# Fitting a minibinder to an archaeal winged helix-turn-helix regulator

The surface covered by this binder is a patchwork. Hydrophobic side chains on the target's helices lie beside a cluster of acidic ones, and a neighboring loop offers aromatic rings and exposed backbone. The target is a winged helix-turn-helix transcriptional regulator from Archaea, and its partner is a helical minibinder of 67 residues.

Target sequence: MEKSLLVQFLGDTPFIRVVDFLIENSIFDYTKTELAENAGISRASLYNVWPVLEAYELVKASRKIGNTTLYKLNKENPVVQKLIELDLKISREFADVVVEGHKEEAVSA

Starting binder: GSAEFEAEKKEVLSFVSRKDFDLQAEIFAARQIQKKEAYREYLKSGLSPEEFGRYEIAKIALERKKQ

Predicted starting complex, target first:
């Protein structure tokens, strides 16, 4: 899976990969297992970062299915709102760099 | 086509707020250039970035709701 500009800008760590996935999928909820799979990290890595995600209130419980809780990005948190704004700003400000990279790869192939 | 897309959008808005849908579409539109295949699909679509993002989010939301 291609790394987003957000992951590249902030660093490719399990924590940032989860945040990155949640920002791109902010209207959906997921089990922890689904979050790990979609973020491209192990369940152990997700377990290690989960306390930090909760401590900063970046995630919230959305619903329960049986004994399983689904979680989503906590968009009511002003910190999350700023992260989304940063993502949009990075994506838009560096669009020319990415497009030029795509042209260069197409020529080399 | 366009009529099918409008029906899909209407259905998604029955369970996702317009504010949330528009924000997610904006995020998707801004990100599509970062992914080679998504960028190619966007260019082939003839849609504005905004409309492409809305189309993609509507499809994903409807598929996920079925599950």
């Amino acid at each position: 899976m291609e790394k987003s500009l957000l992951v590249q800008f902030l660093g490719d760590t399990p924590f940032i990969r989860v945040v990155d996935f949640l920002i791109e999928n902010s209207i959906f909820d997921y089990t922890k297992t689904e979050l790990a799979e979609n973020a491209g990290i192990s369940r152990a890595s997700l377990y290690n970062v989960w306390p930090v995600l909760e401590a900063y209130e970046l995630v919230k419980a959305s619903r329960k299915i049986g004994n399983t809780t689904l979680y989503k990005l906590n968009k009511e948190n002003p910190v999350v709102q700023k992260l989304i704004e940063l993502d949009l700003k990075i994506s838009r400000e560096f669009a020319d760099v990415v497009v030029e990279g795509h042209k260069e790869e197409a020529v080399s192939a | 086509g366009s009529a099918e897309f409008e029906a899909e959008k209407k259905e998604v808005l029955s369970f996702v707020s317009r504010k949330d849908f528009d924000l997610q579409a904006e995020i998707f539109a801004a990100r599509q250039i970062q992914k080679k295949e998504a960028y190619r699909e966007y260019l082939k679509s003839g849609l504005s970035p905004e409309e492409f993002g809305r189309y993609e989010i509507a499809k994903i939301a409807l598929e996920r709701k079925k599950q």

All structures and effects on binding here come from computation, not measurement. Each round makes one or more substitutions in the template, meaning the best binder so far.

## Helix 2 against the target

Round 1 tries Ile27Lys, in the binder's helix 2, and what it produces is far weaker predicted binding. The isoleucine rests against the target's Ile23, Ile84 and Leu88, whereas the lysine variant cannot be placed reliably. Burying a charge among those hydrophobic side chains is the likely problem.

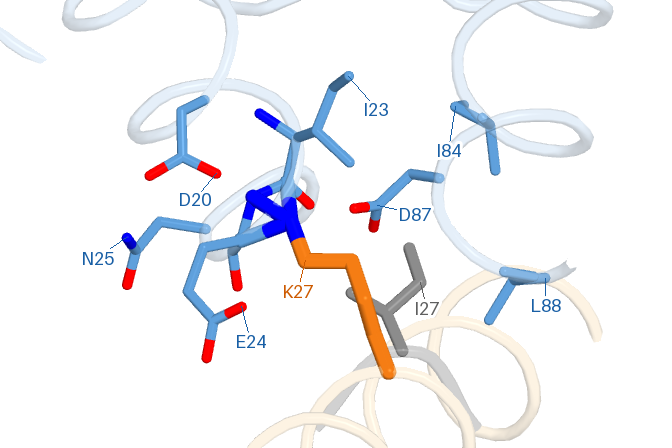
Ile27Lys near the target's Ile23, Ile84 and Leu88, with the old side chain gray, the new one orange and target residues blue. The close-ups each come from a single predicted structure, whose polar contacts are dashed; the description keeps to bonds found in a majority of the models.

Round 2 combines Asp20Tyr, Phe28Ile and Ala30Ser, and the modelled variant seems to bind much less strongly than the template. In the template, Asp20 forms a salt bridge with the target's Lys75, Phe28 leans on the target's Glu24, and Ala30 only grazes the surface. The variant has no dependable pose, and no single substitution can be blamed.

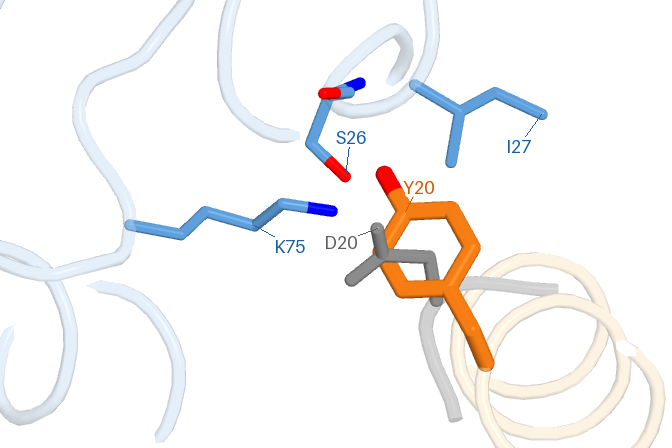
Asp20Tyr, with the variant laid onto the template's pose, near the target's Ser26, Ile27 and Lys75.

Round 3 alters the binder by Gln24Met, and its predicted grip stays about as it was. The glutamine hydrogen-bonds to the target's Ser26 and the surrounding backbone. Methionine gives up those bonds but lies against the target's Asn25, Ile27 and Phe28, perhaps an even trade. Gln24 stays.

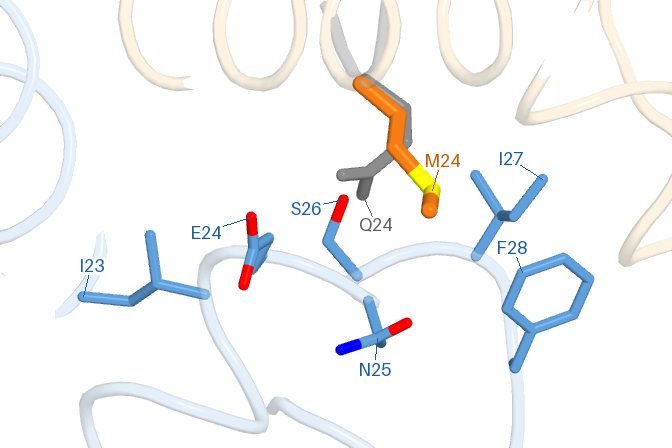
Gln24Met beside the target's Asn25, Ser26, Ile27 and Phe28.

In round 4, Glu26Tyr is expected to weaken binding. Tyrosine still touches the target's Leu88, but a salt bridge to the target's Arg92 becomes a hydrogen bond, and the binder's Leu23 and Ile33 lose their packing on the target's Ile84 and Ala95. The charge pair may help seat the whole helix, and the template keeps it.

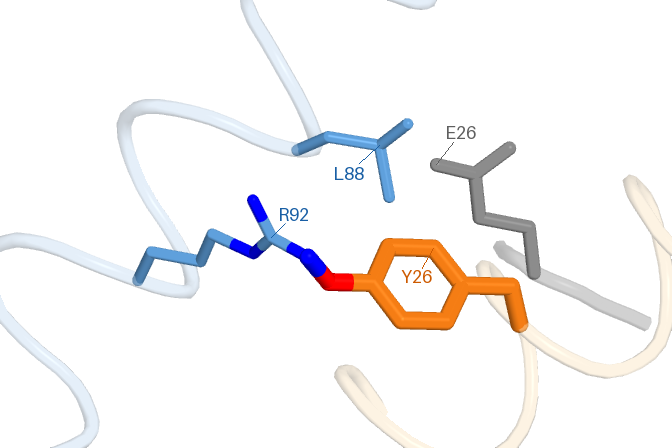
Glu26Tyr with the target's Leu88 and Arg92.

## Out to helices 3 and 4

Round 5 brings Ile33Trp, Lys36Asn and Arg64Tyr, whose joint effect on predicted binding is detrimental. Tryptophan keeps the contact with the target's Ala95 but loses a backbone hydrogen bond to its His102. Asparagine, in helix 3, drops the lysine's contacts, including a salt bridge to the target's Glu105. Tyrosine, in helix 4, still meets the target's Phe28 and Asp29 but lacks arginine's salt bridges to Asp29 and Glu34. Lost charge pairing is a plausible shared cause, and none of the three is kept.

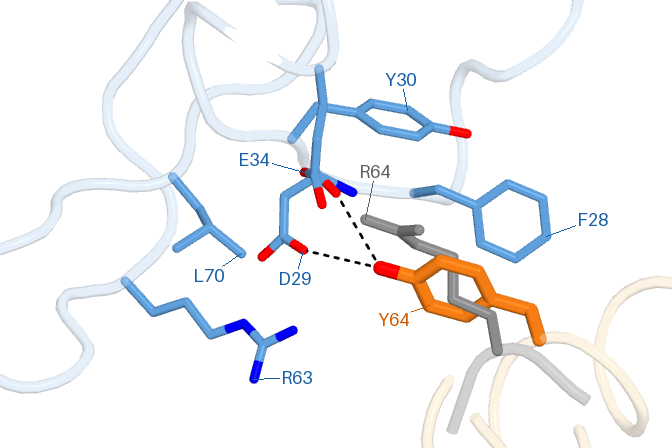
Arg64Tyr among the target's Phe28, Asp29, Tyr30 and Glu34.

With Arg31Glu, Tyr39Asn and Arg64Ile in round 6, binding is expected to fall far below the template's. No convincing complex emerges. The binder's Arg31 normally pairs with the target's Asp20, Glu24 and Asp87, so a glutamate there is probably repelled. But the binder's Tyr39, which rests on the target's Val99 and His102, and its Arg64 also change, so the damage cannot be apportioned.

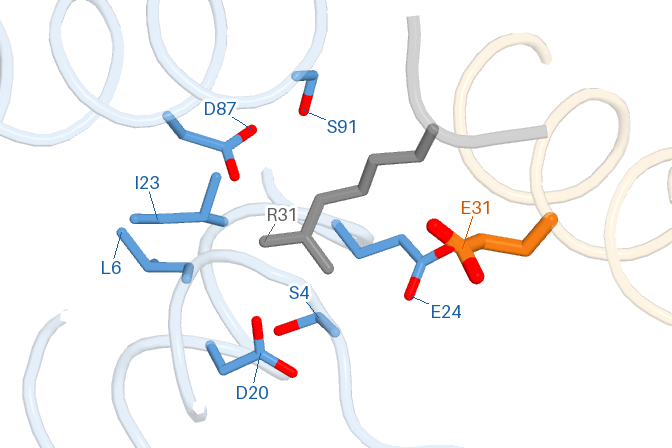
Arg31Glu, with the variant laid onto the template's pose, near the target's Asp20, Glu24 and Asp87.

What Ile60Val produces in round 7 is essentially unaltered predicted binding. Either side chain reaches from helix 4 to the target's Phe28, so the extra methyl group appears dispensable. The starting design remains the template.

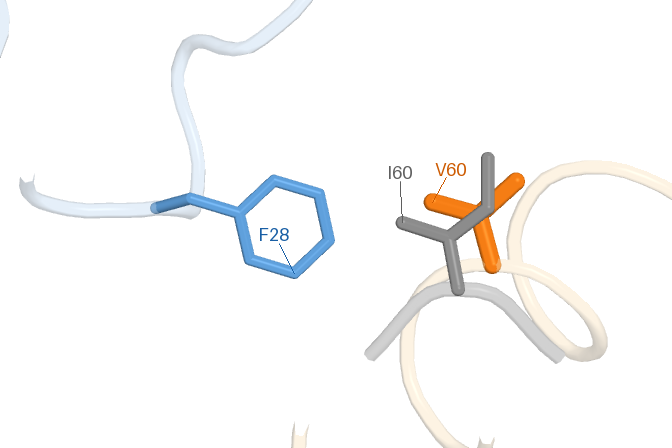
Ile60Val next to the target's Phe28.

Round 8 tries Gly53Ala, and this variant seems, in the model, to bind far more strongly than the template. Neither residue holds a steady contact with the target, so the contacts do not explain the gain. Alanine favors helices more than glycine does and may steady helix 4. The variant becomes the template.

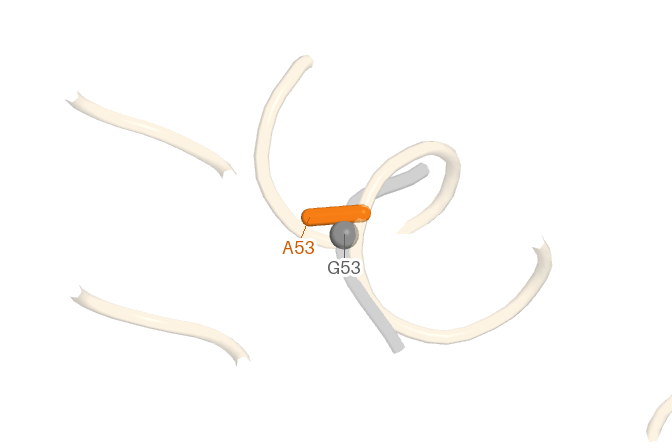
Gly53Ala, with no target residue close enough to draw.

## The hydrophobic patch and the target's loop

Round 9 alters the binder by Ile27Arg, and its predicted grip loosens drastically. In this template the isoleucine sits against the target's Ile23 and Ile84, while arginine leaves the binder without a trustworthy placement. As with lysine, the patch appears to reject a positive charge, and Ile27 stays.

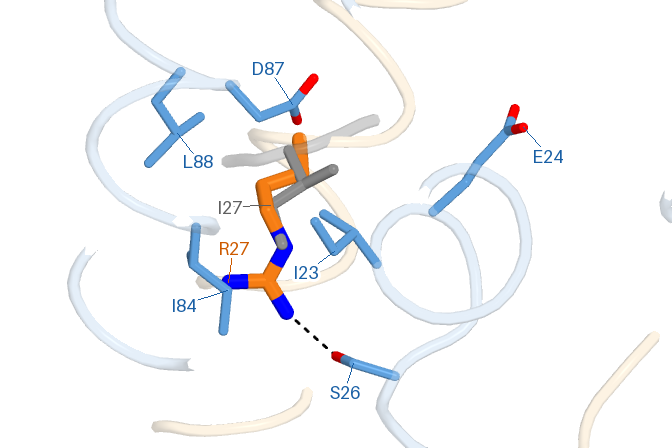
Ile27Arg near the target's Ile23, Ile84 and Leu88.

Arg64Leu, in round 10, is expected to weaken binding. Leucine preserves the contact with the target's Phe28, but loses arginine's packing on the target's Tyr30 and its hydrogen bond to the target's Asp29 backbone. The binder's Lys36 also stops packing against the target's Glu2. Arginine is retained, its length and polar tip probably suiting this loop.

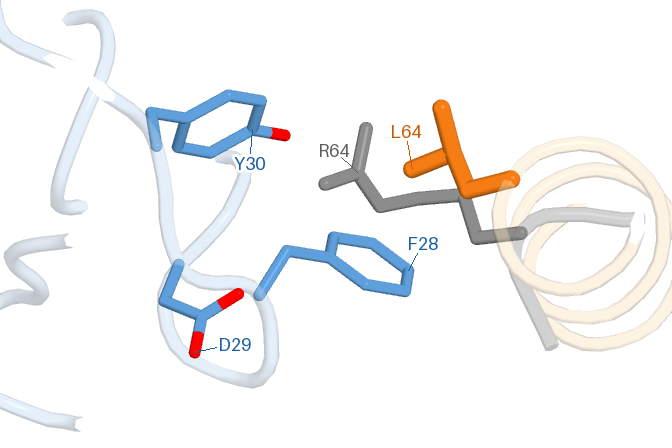
Arg64Leu beside the target's Phe28, Asp29 and Tyr30.

In round 11, the effect of Gln32Met on computed binding is favorable. The contacts give no reason: this helix 2 position has no lasting contact with the target before or after, and the binder's Phe28 and Lys36 even lose some packing. Met32 joins Ala53 in the template.

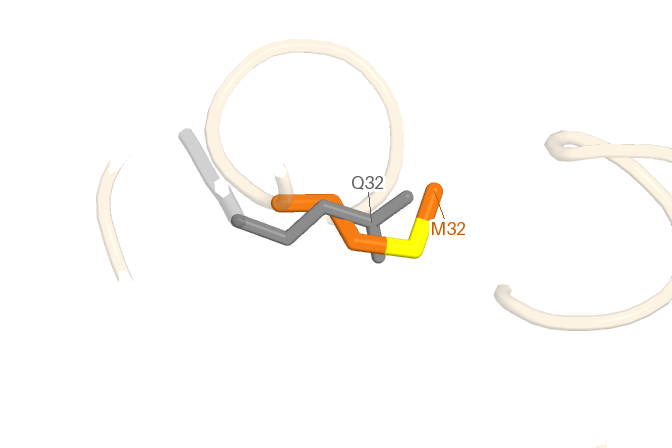
Gln32Met, with no target residue near enough to show.

Once Gln24Phe is made in round 12, binding is expected to stay level with the template. The ring lies against the target's Ile27 and Phe28, while glutamine's hydrogen bonds disappear. As with methionine, hydrophobic contact seems to compensate without adding anything, and the template is unchanged.

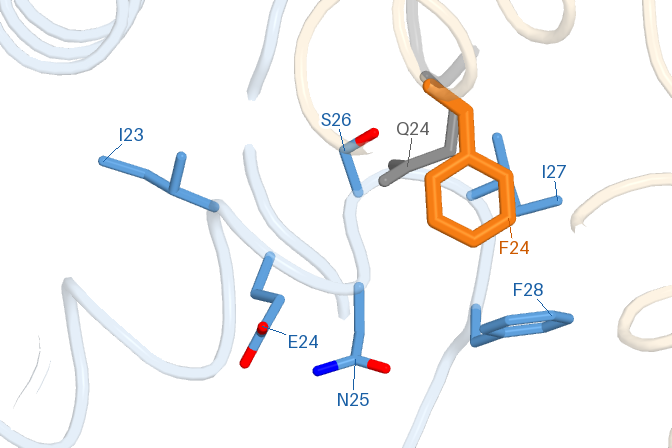
Gln24Phe beside the target's Ser26, Ile27 and Phe28.

Round 13 joins Ser2Glu, Leu23Asn and Gln24Asn, and what they produce is weaker predicted binding. The binder's position 2, in helix 1, makes no steady contact either way, and Asn24 reproduces glutamine's hydrogen bonds. Asn23 exchanges packing on the target's Ile84 for a hydrogen bond to the target's Lys75, while the binder's Tyr39 gains contact with the target's His102. Losing the leucine is a reasonable suspect, though it is not tested alone. The set is dropped.

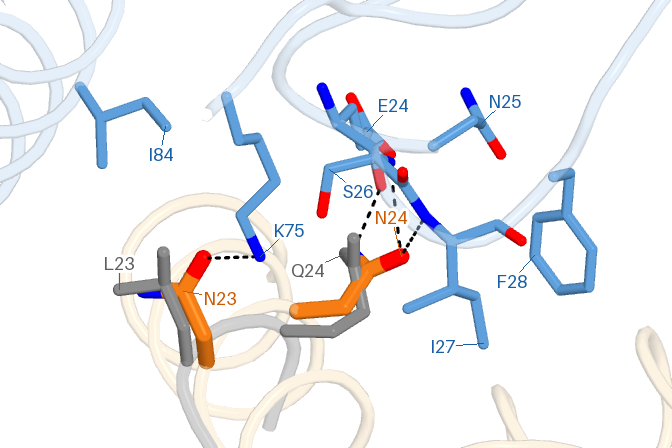
Gln24Asn and Leu23Asn with the target's Ser26, Ile27, Lys75 and Ile84.

## Along the faces of helices 2 and 4

The Ala30Thr variant of round 14 is predicted to bind about as strongly as the template. Alanine only brushes the target's Leu88, Ser91 and Arg92, and threonine makes fuller contact with that leucine and arginine. There seems to be room for it but little to gain, so Ala30 stays.

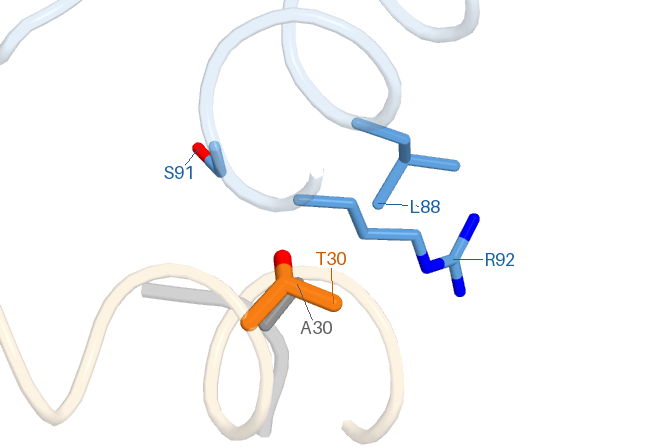
Ala30Thr facing the target's Leu88, Ser91 and Arg92.

Round 15 alters the binder by Arg18Lys, Ala58Val and Ile60Met, and its modelled grip tightens. Binder positions 18 and 58 have no consistent target contact in either form, and methionine meets the target's Phe28 as isoleucine does. Its flexible, sulfur-bearing chain may fit the ring better, but the contacts do not reveal which substitution helps. All three enter the template.

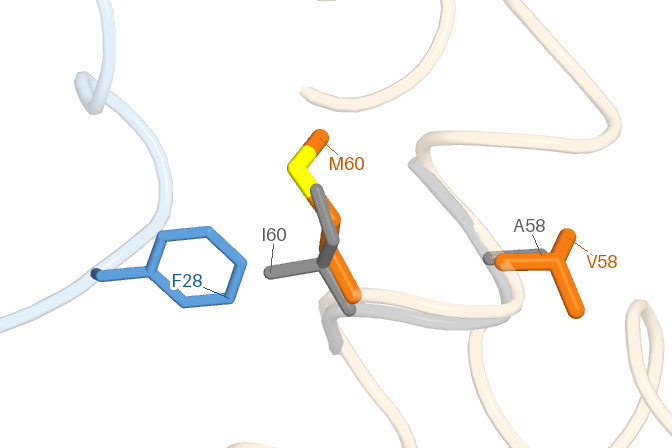
Ile60Met and Ala58Val, shown with the target's Phe28.

In round 16, Asp20Tyr, Gln34Asp and Lys35His together are expected to weaken binding severely. The binder's Asp20 and its loop residue Lys35 form salt bridges to the target's Lys75 and Glu24, and its Gln34 hydrogen-bonds to the target's Ser91 and Leu5 backbone. No replacement keeps a steady contact, and the binder's Lys36 loses a backbone hydrogen bond to the target's Glu2. These polar links probably matter collectively, and the template retains them.

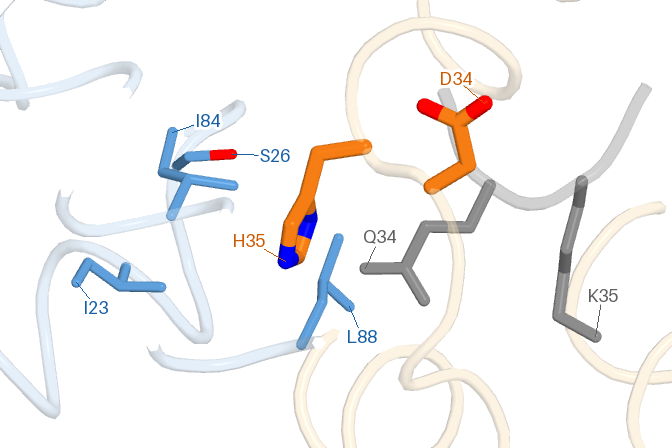
Gln34Asp and Lys35His, with the old binder laid onto the new pose, shown with the target's Ile23, Ser26, Ile84 and Leu88.

The predicted effect of Leu23Ile in round 17 is neutral. Both isomers press against the target's Ile84, suggesting that hydrophobic character matters more here than branching. Leu23 stays.

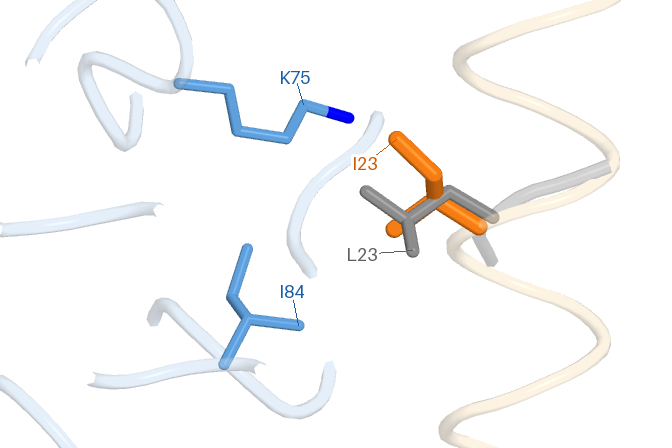
Leu23Ile near the target's Lys75 and Ile84.

With Ala61Tyr in round 18, binding is expected to remain level with the template. Alanine already touches the target's Phe28 from helix 4, and tyrosine also reaches the target's Ile27. The added contact brings no evident benefit, and the substitution is not adopted.

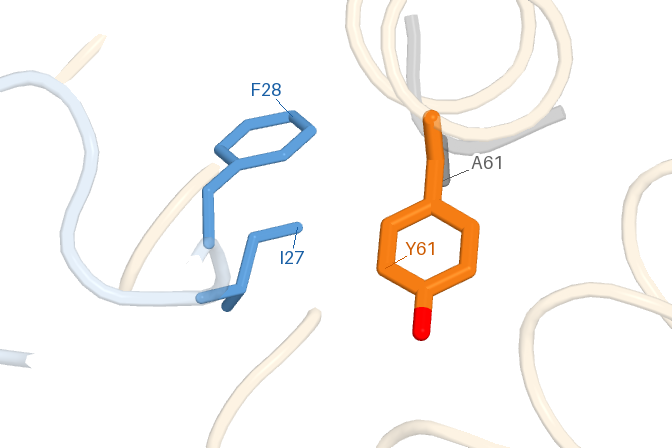
Ala61Tyr beside the target's Ile27 and Phe28.

## The whole interface

The best design comes from round 15 and carries Arg18Lys, Gln32Met, Gly53Ala, Ala58Val and Ile60Met. It is predicted to bind far better than the starting design, with a confidently modelled interface.

Final binder: GSAEFEAEKKEVLSFVSKKDFDLQAEIFAARMIQKKEAYREYLKSGLSPEEFARYEIVKMALERKKQ

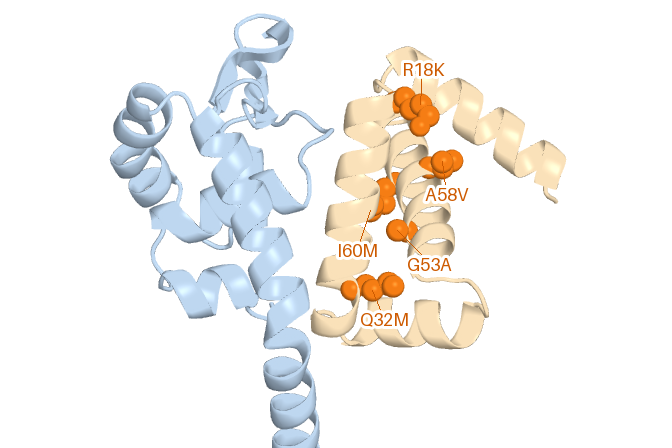
The final complex, with the target pale blue, the binder pale orange and side chains that differ from the start as orange spheres.

The predictions favor a binder with a hydrophobic center on helix 2: isoleucine at position 27 against the target's Ile23 and Ile84, and leucine or isoleucine at 23. Around it they favor complementary polar groups, most directly Glu26 facing the target's Arg92 and Arg64 reaching along the target's loop. The binder's Arg31 in the acidic cluster, along with its Asp20, Gln34, Lys35 and Lys36, also looks worth keeping, although that evidence comes only from combined substitutions.

Near the target's Phe28 there is more freedom. Binder position 60 accepts several hydrophobic side chains, and position 24 can either hydrogen-bond or pack. Positions without target contacts count too, as Ala53 and Met32 show. The predictions argue against a positive charge at 27 or giving up the surrounding charged side chains, and they do not reward the extra bulk tried at 30 or 61.